Nanobody variants against a nematode G protein alpha subunit

The target is the guanine nucleotide-binding protein alpha-13 subunit (gpa-13) of Caenorhabditis briggsae. The site lies toward its C-terminus, where helices, a short stretch of strand and neighbouring loops form the surface facing the binder, a nanobody.

Target sequence: GCNSSSLNKLQVPEVRASRSNTPASQKSSDQSYSHIRLLLLGSAESGKTTVLEQVRLLYKQHFTESEYFHRRAFIYHNIFKCIKSLCRAMKMSDIGFADPINMGRSQSIIADEENHYGIFSKELAEKIKCIWADKSMQSLYARRSQFNLNDSAAYFLNNLDKINTLDYKPSDRDLIMAYVPTCGVQNVIFTASNQSFQLFDIGGQKIDRRKWATQYEGIDAIFFCLAISEYDQKMNEDMVTNRLDDALKLLETISEEPMFATTPIYLFLNEIDVFCEKLDVIPLSNYRKDFPGGDQDDALDFMENLAVAALGKRDKSLYRVYRCIAIDTQMMAELLSTVFKDIMKRKR

Starting nanobody: EVQLVESGGGVVQPGGSLRLSCAASGFDFKSYAMYWYRQAAGIERELIAAIRLQGTTNYVDSVKGRFTISRDNSENTMYLQMNSLRAEDTGLYYCARSPTGTVKTAWQLSPSEYLKWGQGTLVTVSS

This is the structural model for those sequences.
């Protein structure tokens, strides 16, 4: 994942120096003449980086060879992390491998502390393939929503032979499916419907509020990503704090921030597919006592209402709520088009 | 590209039955609410039935009890079973998909705004 030892929890690049500090909040009109400025927020695993990658793909942002190499490296890393997680889950279950030889392979994978940013050795690739093909492992994978496993696991593992070659070049789908943590601050300048936009993606695991007042002026809209499937998950940092609760508190903080008082928030309730699958085996009521019960549609409505409640007293004209699957390019193409048109209408 | 193709329309006598189908492609069918609209000659399209992701249904009063909307997410197909048909049911029947990202109740949406439409299938109820 992203190396947090880079010491940047929250950083705004100084890509534009055109921002104005006027009293009485006249700032947004000055920016309609160059770029509409968008701030992308959410927890590290909310899907916000996937939204950035969708923007890059859909609005034809070119990747350099260095950027392709970087993303390819994380594909190998993600494959290894996924199979390692599956091995750990198998160890913690009462289910043994169908082929006993895979127990030794699994222990070797669990003990391996290398990050594996490059092509796998023949030996390692064979271990991964054999473990993945095991019938017991496939049965365990069918319950993957319970393990908060990367949605892309089967996608890459089923294609390991193709991926594990010296001349492998990631496809567009590979780039969207890859879990690449955001390091530092990234931004994308793009054109949609003849309007120039700039989208800021702020890396790191926590947002540093101390930098907001001086670094986030002139933001025309906020994209906030919320992974609703994480209602049963704890924060990696402390293994105590519920991830959904933490994300909702962050949303509340953003909504109440005076510098964003008139800034529209576009809220993306992400991972609706994983959420619905998880409900079948992990009842929402076990984690949300305020959920009155019901089917998947009732649960989705409840999550939307919960997110709207976190917005507090924010006027209805200053937010929009969308349900999405960030890795679904067709859905995101339609959704982003709708969102950019709404933003443009507001700036008129 | 998003495609919705209606079929199953035809001519039927009052009191008869028809089953309409809407075949969907080009999007993740299970993630969208789906609708049936009806348009009689000289009248605006009216929403008659809606079905949500899990299968929660809603109907306009004029068809309640006679029409049943259903979906098969494995076949990417929505259906409308129409029973006890009346002359007033004559018209073009359109399949529609909800806007991306928003699953409001069908009655909160403008018929011509933000929806993806099929081409329609004609139902004629005549004596």
């Amino acid at each position: 994942g992203c190396n947090s030892s880079s010491l940047n929890k929250l950083q705004v690049p100084e890509v534009r120096a055109s921002r104005s500090n006027t009293p009485a909040s006249q700032k947004s009109s000055d920016q309609s003449y160059s770029h509409i400025r968008l701030l992308l927020l959410g927890s590290a695993e909310s899907g916000k980086t996937t939204v950035l990658e969708q923007v890059r793909l859909l609005y034809k942002q070119h990747f350099t060879e260095s950027e392709y190499f970087h993303r390819r490296a994380f594909i190998y890393h993600n494959i290894f992390k996924c199979i390692k997680s599956l091995c750990r889950a198998m160890k913690m279950s009462d289910i043994g491998f169908a082929d006993p030889i895979n127990m030794g392979r699994s222990q070797s994978i669990i003990a391996d502390e290398e990050n594996h940013y490059g092509i796998f050795s023949k030996e390692l690739a064979e271990k991964i393939k054999c473990i993945w093909a095991d019938k017991s492992m496939q049965s365990l994978y069918a319950r993957r929503s319970q393990f908060n496993l990367n949605d892309s696991a089967a996608y890459f593992l089923n294609n390991l032979d193709k991926i594990n070659t010296l001349d492998y070049k990631p496809s567009d789908r590979d780039l969207i499916m890859a879990y690449v943590p955001t390091c530092g601050v990234q931004n994308v300048i793009f054109t949609a419907s003849n309007q120039s936009f700039q989208l800021f993606d702020i890396g790191g695991q926590k947002i540093d509020r101390r930098k907001w007042a001086t670094q986030y002026e002139g933001i025309d809209a906020i994209f906030f990503c919320l992974a609703i499937s994480e209602y049963d998950q704890k924060m990696n940092e402390d293994m105590v704090t519920n991830r959904l609760d933490d994300a909702l508190k962050l949303l509340e903080t953003i909504s109440e921030e005076p510098m964003f008082a008139t800034t529209p928030i576009y809220l993306f309730l992400n991972e609706i597919d994983v959420f619905c699958e998880k409900l079948d085996v992990i009842p929402l009521s076990n984690y949300r006592k305020d959920f009155p019960g019901g089917d998947q549609d009732d649960a989705l409505d409840f999550m939307e209402n919960l997110a709207v409640a976190a917005l507090g007293k924010r006027d209805k004209s200053l937010y929009r709520v969308y349900r999405c699957i960030a890795i679904d390019t067709q859905m995101m193409a339609e959704l982003l088009s709708t969102v950019f048109k709404d933003i443009m209408k507001r700036k008129r | 590209e998003v495609q919705l193709v209606e079929s199953g329309g035809g001519v039927v006598q009052p009191g008869g039955s028809l089953r309409l189908s809407c075949a969907a492609s080009g999007f993740d069918f299970k993630s969208y609410a789906m609708y049936w609209y009806r348009q009689a000659a000289g009248i605006e399209r009216e929403l008659i039935a809606a079905i949500r992701l899990q299968g929660t249904t809603n109907y306009v009063d004029s068809v309640k009890g006679r029409f049943t909307i259903s979906r098969d997410n494995s076949e990417n197909t929505m259906y409308l079973q129409m029973n006890s048909l009346r002359a007033e049911d004559t018209g073009l029947y359109y399949c529609a998909r909800s806007p991306t990202g928003t699953v409001k109740t069908a009655w909160q949406l403008s018929p011509s705004e933000y929806l993806k439409w099929g081409q329609g299938t004609l139902v004629t109820v005549s004596s």

The structures and binding effects here are all model predictions, with nothing measured at the bench. Residues are numbered sequentially along each chain, without an antibody scheme.

At the start, CDR2 lies against target Asp295, Gln296, Asp297 and Asp301. CDR3 reaches from the target strand at Arg323 to the helix bearing Met331, Glu334 and Leu335, and Tyr32 of CDR1 also rests on Met331. Each mutant is made from the best design so far, called the parent, and all substitutions are in the nanobody.

The first mutant, p.Arg97Asn, replaces a CDR3 arginine that forms a salt bridge with target Glu334. It scores far below the parent and is set aside. The model cannot place it with confidence, so there are no new contacts to interpret. Presumably a short, neutral amide cannot replace the reach and charge of arginine.

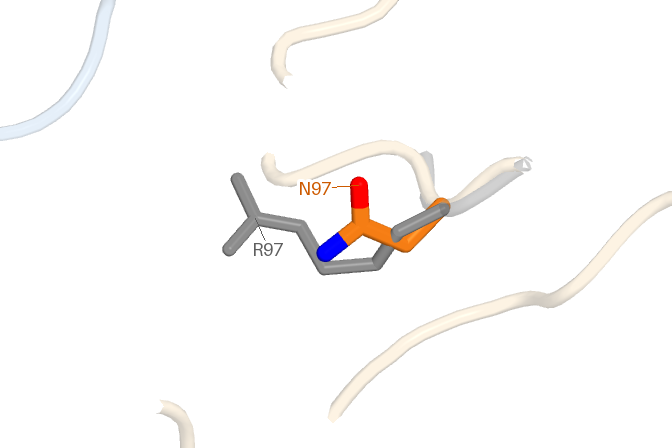
Close-up of p.Arg97Asn with the parent overlaid on the new pose, the old side chain gray and the new one orange, blue being reserved for target residues. These views use one predicted model apiece and draw its polar contacts as dashes; the text counts only contacts that most of the models share.

In CDR1, p.Ser31Ala removes the hydroxyl from a serine that only grazes target Ile272, Ile325 and Met331. Predicted affinity is essentially unchanged, and the parent stays. Alanine just brushes Met331. Elsewhere, a backbone hydrogen bond appears between binder Gly26 and target Gln330, while another, between binder Leu53 and target Asp297, disappears. The hydroxyl seems to contribute little.

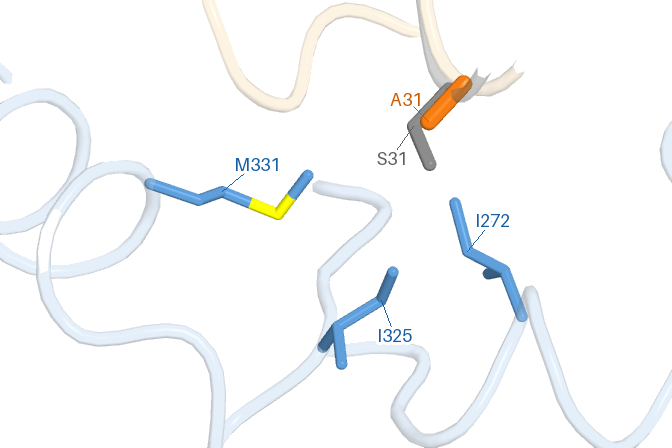
The p.Ser31Ala substitution with target Ile272, Ile325 and Met331.

The substitution p.Ser31Val puts a branched side chain in place of the same loosely contacting serine. This is predicted to boost binding greatly, and the mutant becomes the parent. Valine packs against target Ile272, Ile325 and Met331. Since alanine makes no real difference, the gain probably comes from having enough nonpolar bulk to reach and cover this hydrophobic patch.

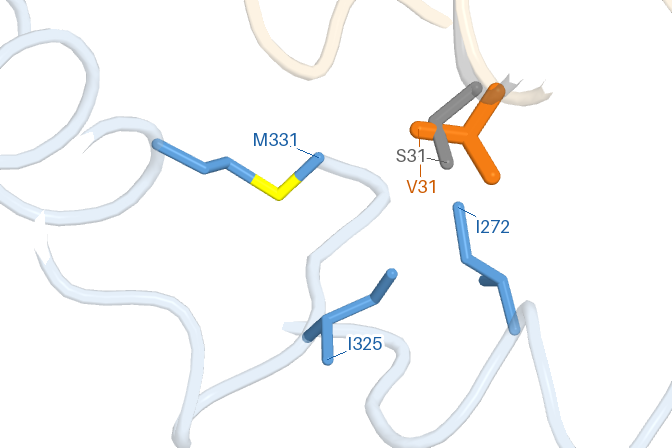
The p.Ser31Val substitution with target Ile272, Ile325 and Met331.

In CDR2, p.Gln54Asp changes a glutamine that lies against target Asp295 and Gln296 and makes a backbone hydrogen bond to Asp297. Predicted affinity is much lower, so glutamine stays. No reliable arrangement of the complex emerges. A likely cause is repulsion between the added carboxylate and the target's aspartates.

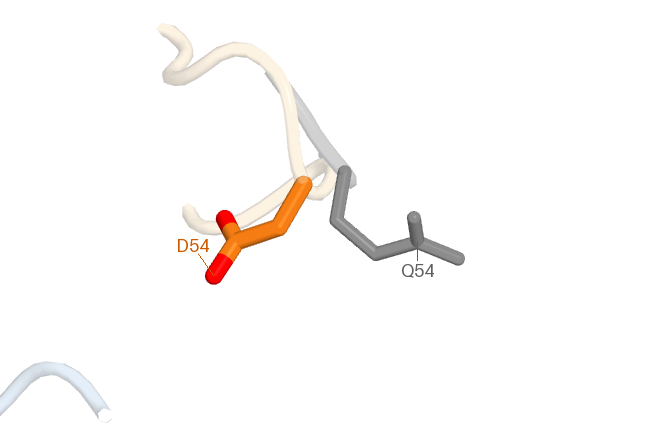
Close-up of p.Gln54Asp, with the parent superimposed on the new pose.

The next mutant combines p.Gln54Asn, at that same contact with target Asp295 to Asp297, and p.Thr102Asp, at a CDR3 threonine that skims target Arg323. It scores below the parent, and neither substitution is kept. Asn54 preserves the glutamine's contacts and adds a hydrogen bond to Asp295. Asp102 packs against target Leu300 and forms a salt bridge with Arg323, but also sits near the target's Asp297 and Asp301. The nanobody shifts, bringing its Lys104 against the target while its Thr56 loses a hydrogen bond to Asp295 and its Thr100 leaves Met331. Repulsion may outweigh the new salt bridge, although the effects of the two substitutions cannot be separated.

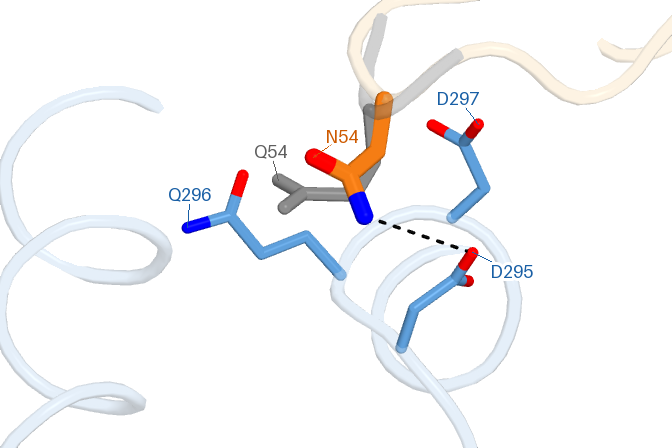
The p.Gln54Asn substitution with target Asp295, Gln296 and Asp297.

Another pairing is p.Arg52Asn with p.Gly101Trp. Arg52 in CDR2 rests on target Asp297 and forms a salt bridge with Asp301, though it lies near the like-charged Arg323. Gly101 in CDR3 hydrogen-bonds to that target arginine, backbone to backbone. Together the substitutions are predicted to diminish binding sharply, and both are dropped. The model finds no convincing placement. Losing the salt bridge could explain this, as could forcing an indole ring into a place where the backbones approach closely.

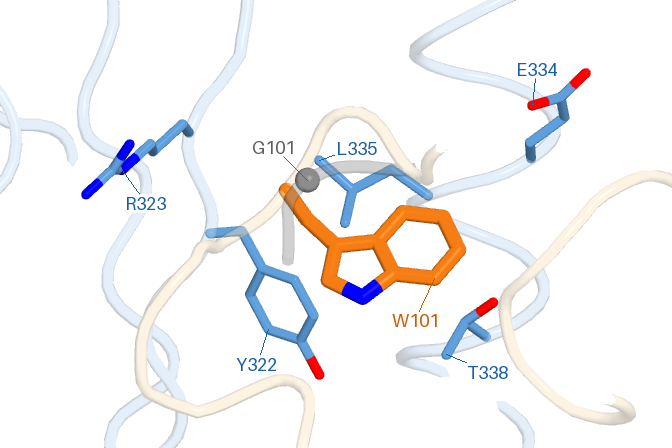
The p.Gly101Trp substitution with target Tyr322, Arg323, Glu334, Leu335 and Thr338.

Next, p.Gln54His is joined by p.Leu115Gln. The glutamine contacts target Asp295 to Asp297, whereas the CDR3 leucine has no consistent partner. This mutant scores slightly above the parent and takes its place. His54 packs against Gln296 and Asp297 and keeps the backbone hydrogen bond, Gln115 lightly meets target Glu334 and Thr338, and binder Arg52 gains a hydrogen bond to the Asp297 backbone. Histidine may suit this acidic stretch by offering a flat polar surface without negative charge, but either substitution could account for the small gain.

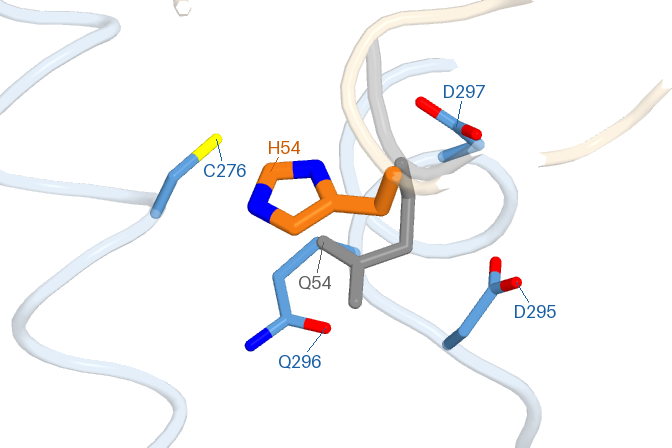
The p.Gln54His substitution with target Cys276, Asp295, Gln296 and Asp297.

With p.Arg97Tyr, a large aromatic residue replaces the arginine paired with target Glu334. Predicted affinity is far lower, and the parent is retained. As with asparagine, the complex cannot be modelled confidently, which suggests that bulk and a hydrogen-bonding hydroxyl do not make up for the positive charge.

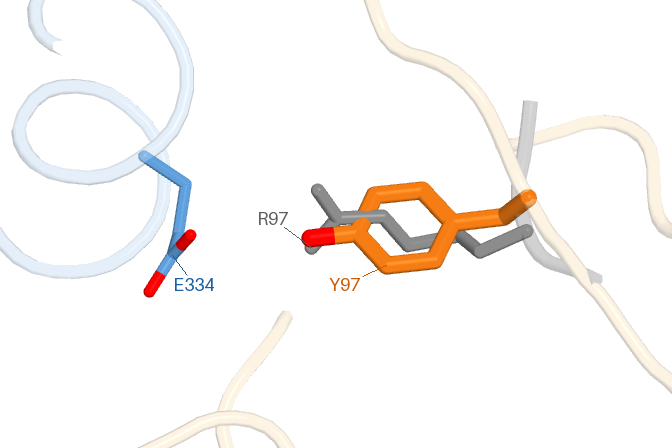
Close-up of p.Arg97Tyr and target Glu334, with the parent overlaid on the new pose.

Back in CDR1, p.Asp28Glu lengthens an acidic side chain that, in this parent, lies near target Asp273. The mutant scores about level with the parent and is not adopted. Glu28 only brushes target Asp328, and binder Lys30 gains a salt bridge with target Glu277. That bridge brings no evident benefit, perhaps because exposed ion pairs compete with water.

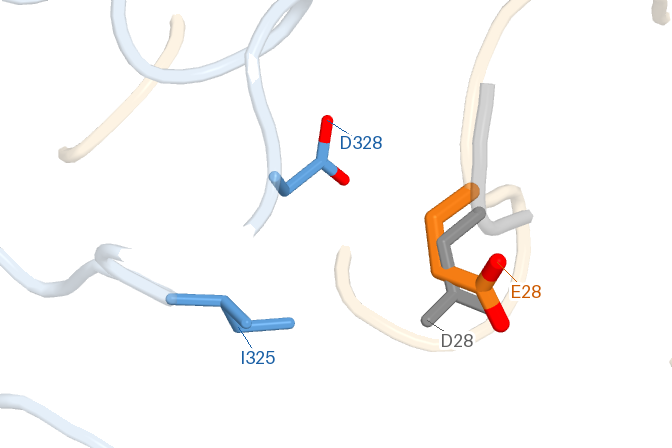
The p.Asp28Glu substitution with target Ile325 and Asp328.

The substitution p.Thr100Glu alters a CDR3 threonine that nestles against target Met331, Glu334 and Leu335 and hydrogen-bonds to Glu334. It is predicted to diminish binding greatly and is discarded. Glutamate keeps the packing, but the hydrogen bond gives way to a close approach of negative charges. That repulsion probably dominates, despite new hydrogen bonds from binder Gly101 and Gln115 to the target backbone.

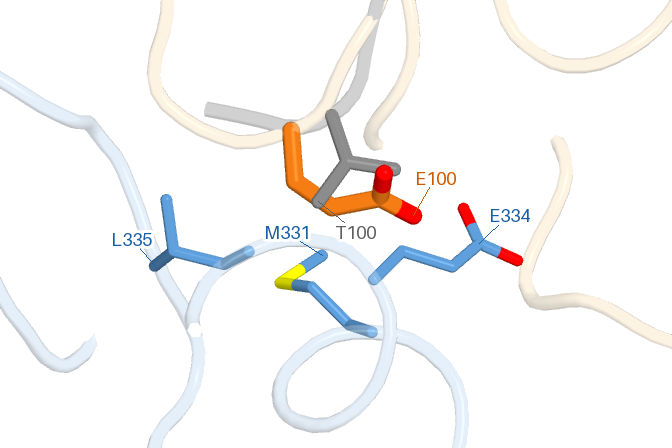
The p.Thr100Glu substitution with target Met331, Glu334 and Leu335.

At the same position, p.Thr100Ser removes the threonine's methyl group and leaves a hydroxyl facing the helix around target Glu334. Predicted affinity is slightly higher, and this becomes the parent. Serine retains the hydrogen bond and the packing with Met331 and Glu334 but gives up Leu335, while binder Gln115 settles against Glu334. The hydroxyl appears to be the useful feature, and the smaller residue may let its neighbours fit a little better.

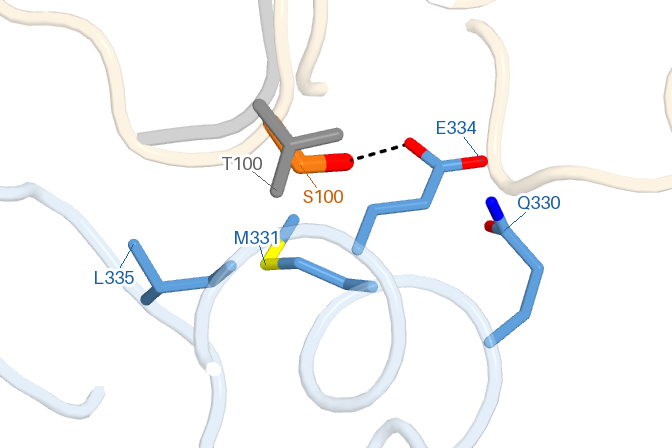
The p.Thr100Ser substitution with target Gln330, Met331, Glu334 and Leu335.

The substitutions p.Gly26Glu and p.Gln115Lys come together, changing a CDR1 glycine that scarcely reaches target Gln330 and the CDR3 glutamine now against Glu334. Predicted binding hardly moves, so the parent stands. Glu26 makes a backbone hydrogen bond to Gln330 and a salt bridge with target Lys9, outside the main site. Lys115 packs against Glu334 without forming a salt bridge, and binder Leu53 loses its backbone hydrogen bond to target Asp297. The gains and losses may simply cancel.

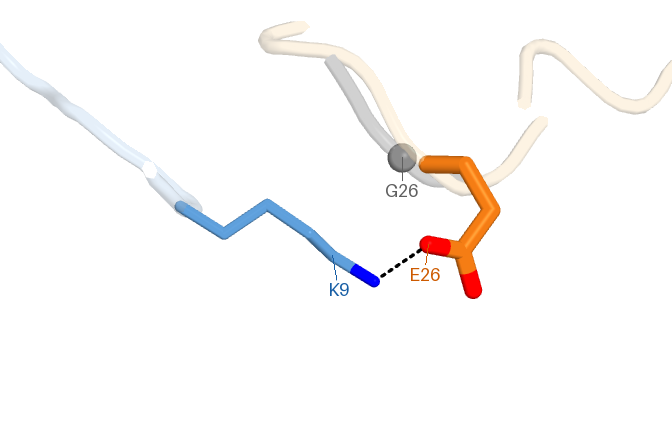
The p.Gly26Glu substitution with target Lys9.

In CDR3, p.Val103Asn puts a polar amide in place of a valine lying across target Glu304, Val321, Tyr322 and Arg323. The mutant scores on a par with the parent, and valine is kept. Asparagine still contacts Glu304 and Val321 and adds a hydrogen bond to Glu304. This plausibly offsets the reduced packing along the strand and the hydrogen bonds lost between binder Arg52 and Thr56 and target Asp297.

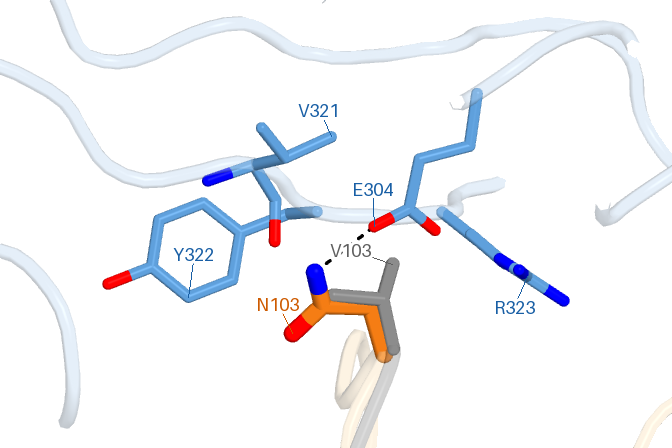
The p.Val103Asn substitution with target Glu304, Val321, Tyr322 and Arg323.

The substitution p.Arg97Leu exchanges the arginine that bridges to target Glu334 for a purely aliphatic residue. It scores far below the parent and is not kept. Again the model yields no dependable complex. Amide, aromatic and aliphatic replacements all fare alike, pointing to the lost salt bridge as the likely common cause.

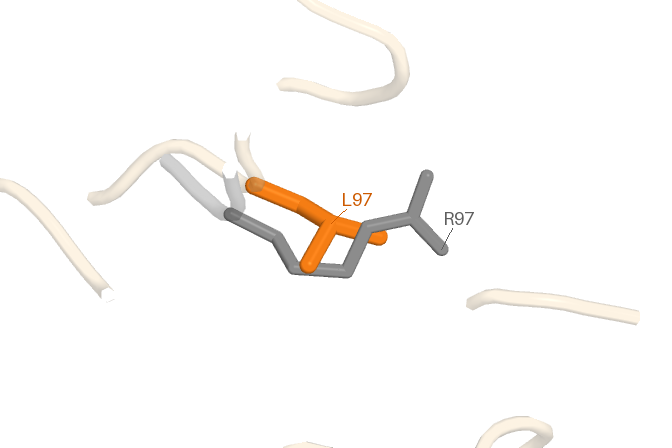
Close-up of p.Arg97Leu, with the parent superimposed on the new pose.

The best design of the series carries p.Ser31Val, p.Gln54His, p.Thr100Ser and p.Leu115Gln. Its predicted affinity is far higher than that of the starting nanobody, and its interface is modelled with confidence.

Final nanobody: EVQLVESGGGVVQPGGSLRLSCAASGFDFKVYAMYWYRQAAGIERELIAAIRLHGTTNYVDSVKGRFTISRDNSENTMYLQMNSLRAEDTGLYYCARSPSGTVKTAWQLSPSEYQKWGQGTLVTVSS

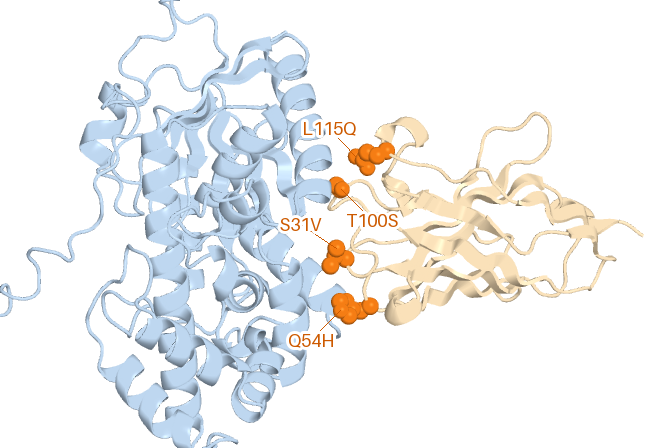
The whole final complex, with the target pale blue, the nanobody pale orange and the side chains that differ from the start as orange spheres.

The predictions favor a binder that meets this largely acidic site with positive or neutral polar groups and covers its hydrophobic patch. The clearest preferences are arginine at binder position 97, paired with target Glu334, and a nonpolar residue the size of valine at 31, against target Ile325. Position 100 suits a small hydroxyl side chain that can bond to Glu334, with serine slightly ahead of threonine. Binder Arg52, opposite target Asp301, and Gly101, against the Arg323 backbone, are best kept, although they are only tested together. Histidine at 54 and glutamine at 115 are mildly favored as a pair, while position 103 accepts valine or asparagine and position 28 either acidic residue. Above all, the predictions argue against removing Arg97 or placing a carboxylate at 54 or 100, where it faces the target's own acidic side chains.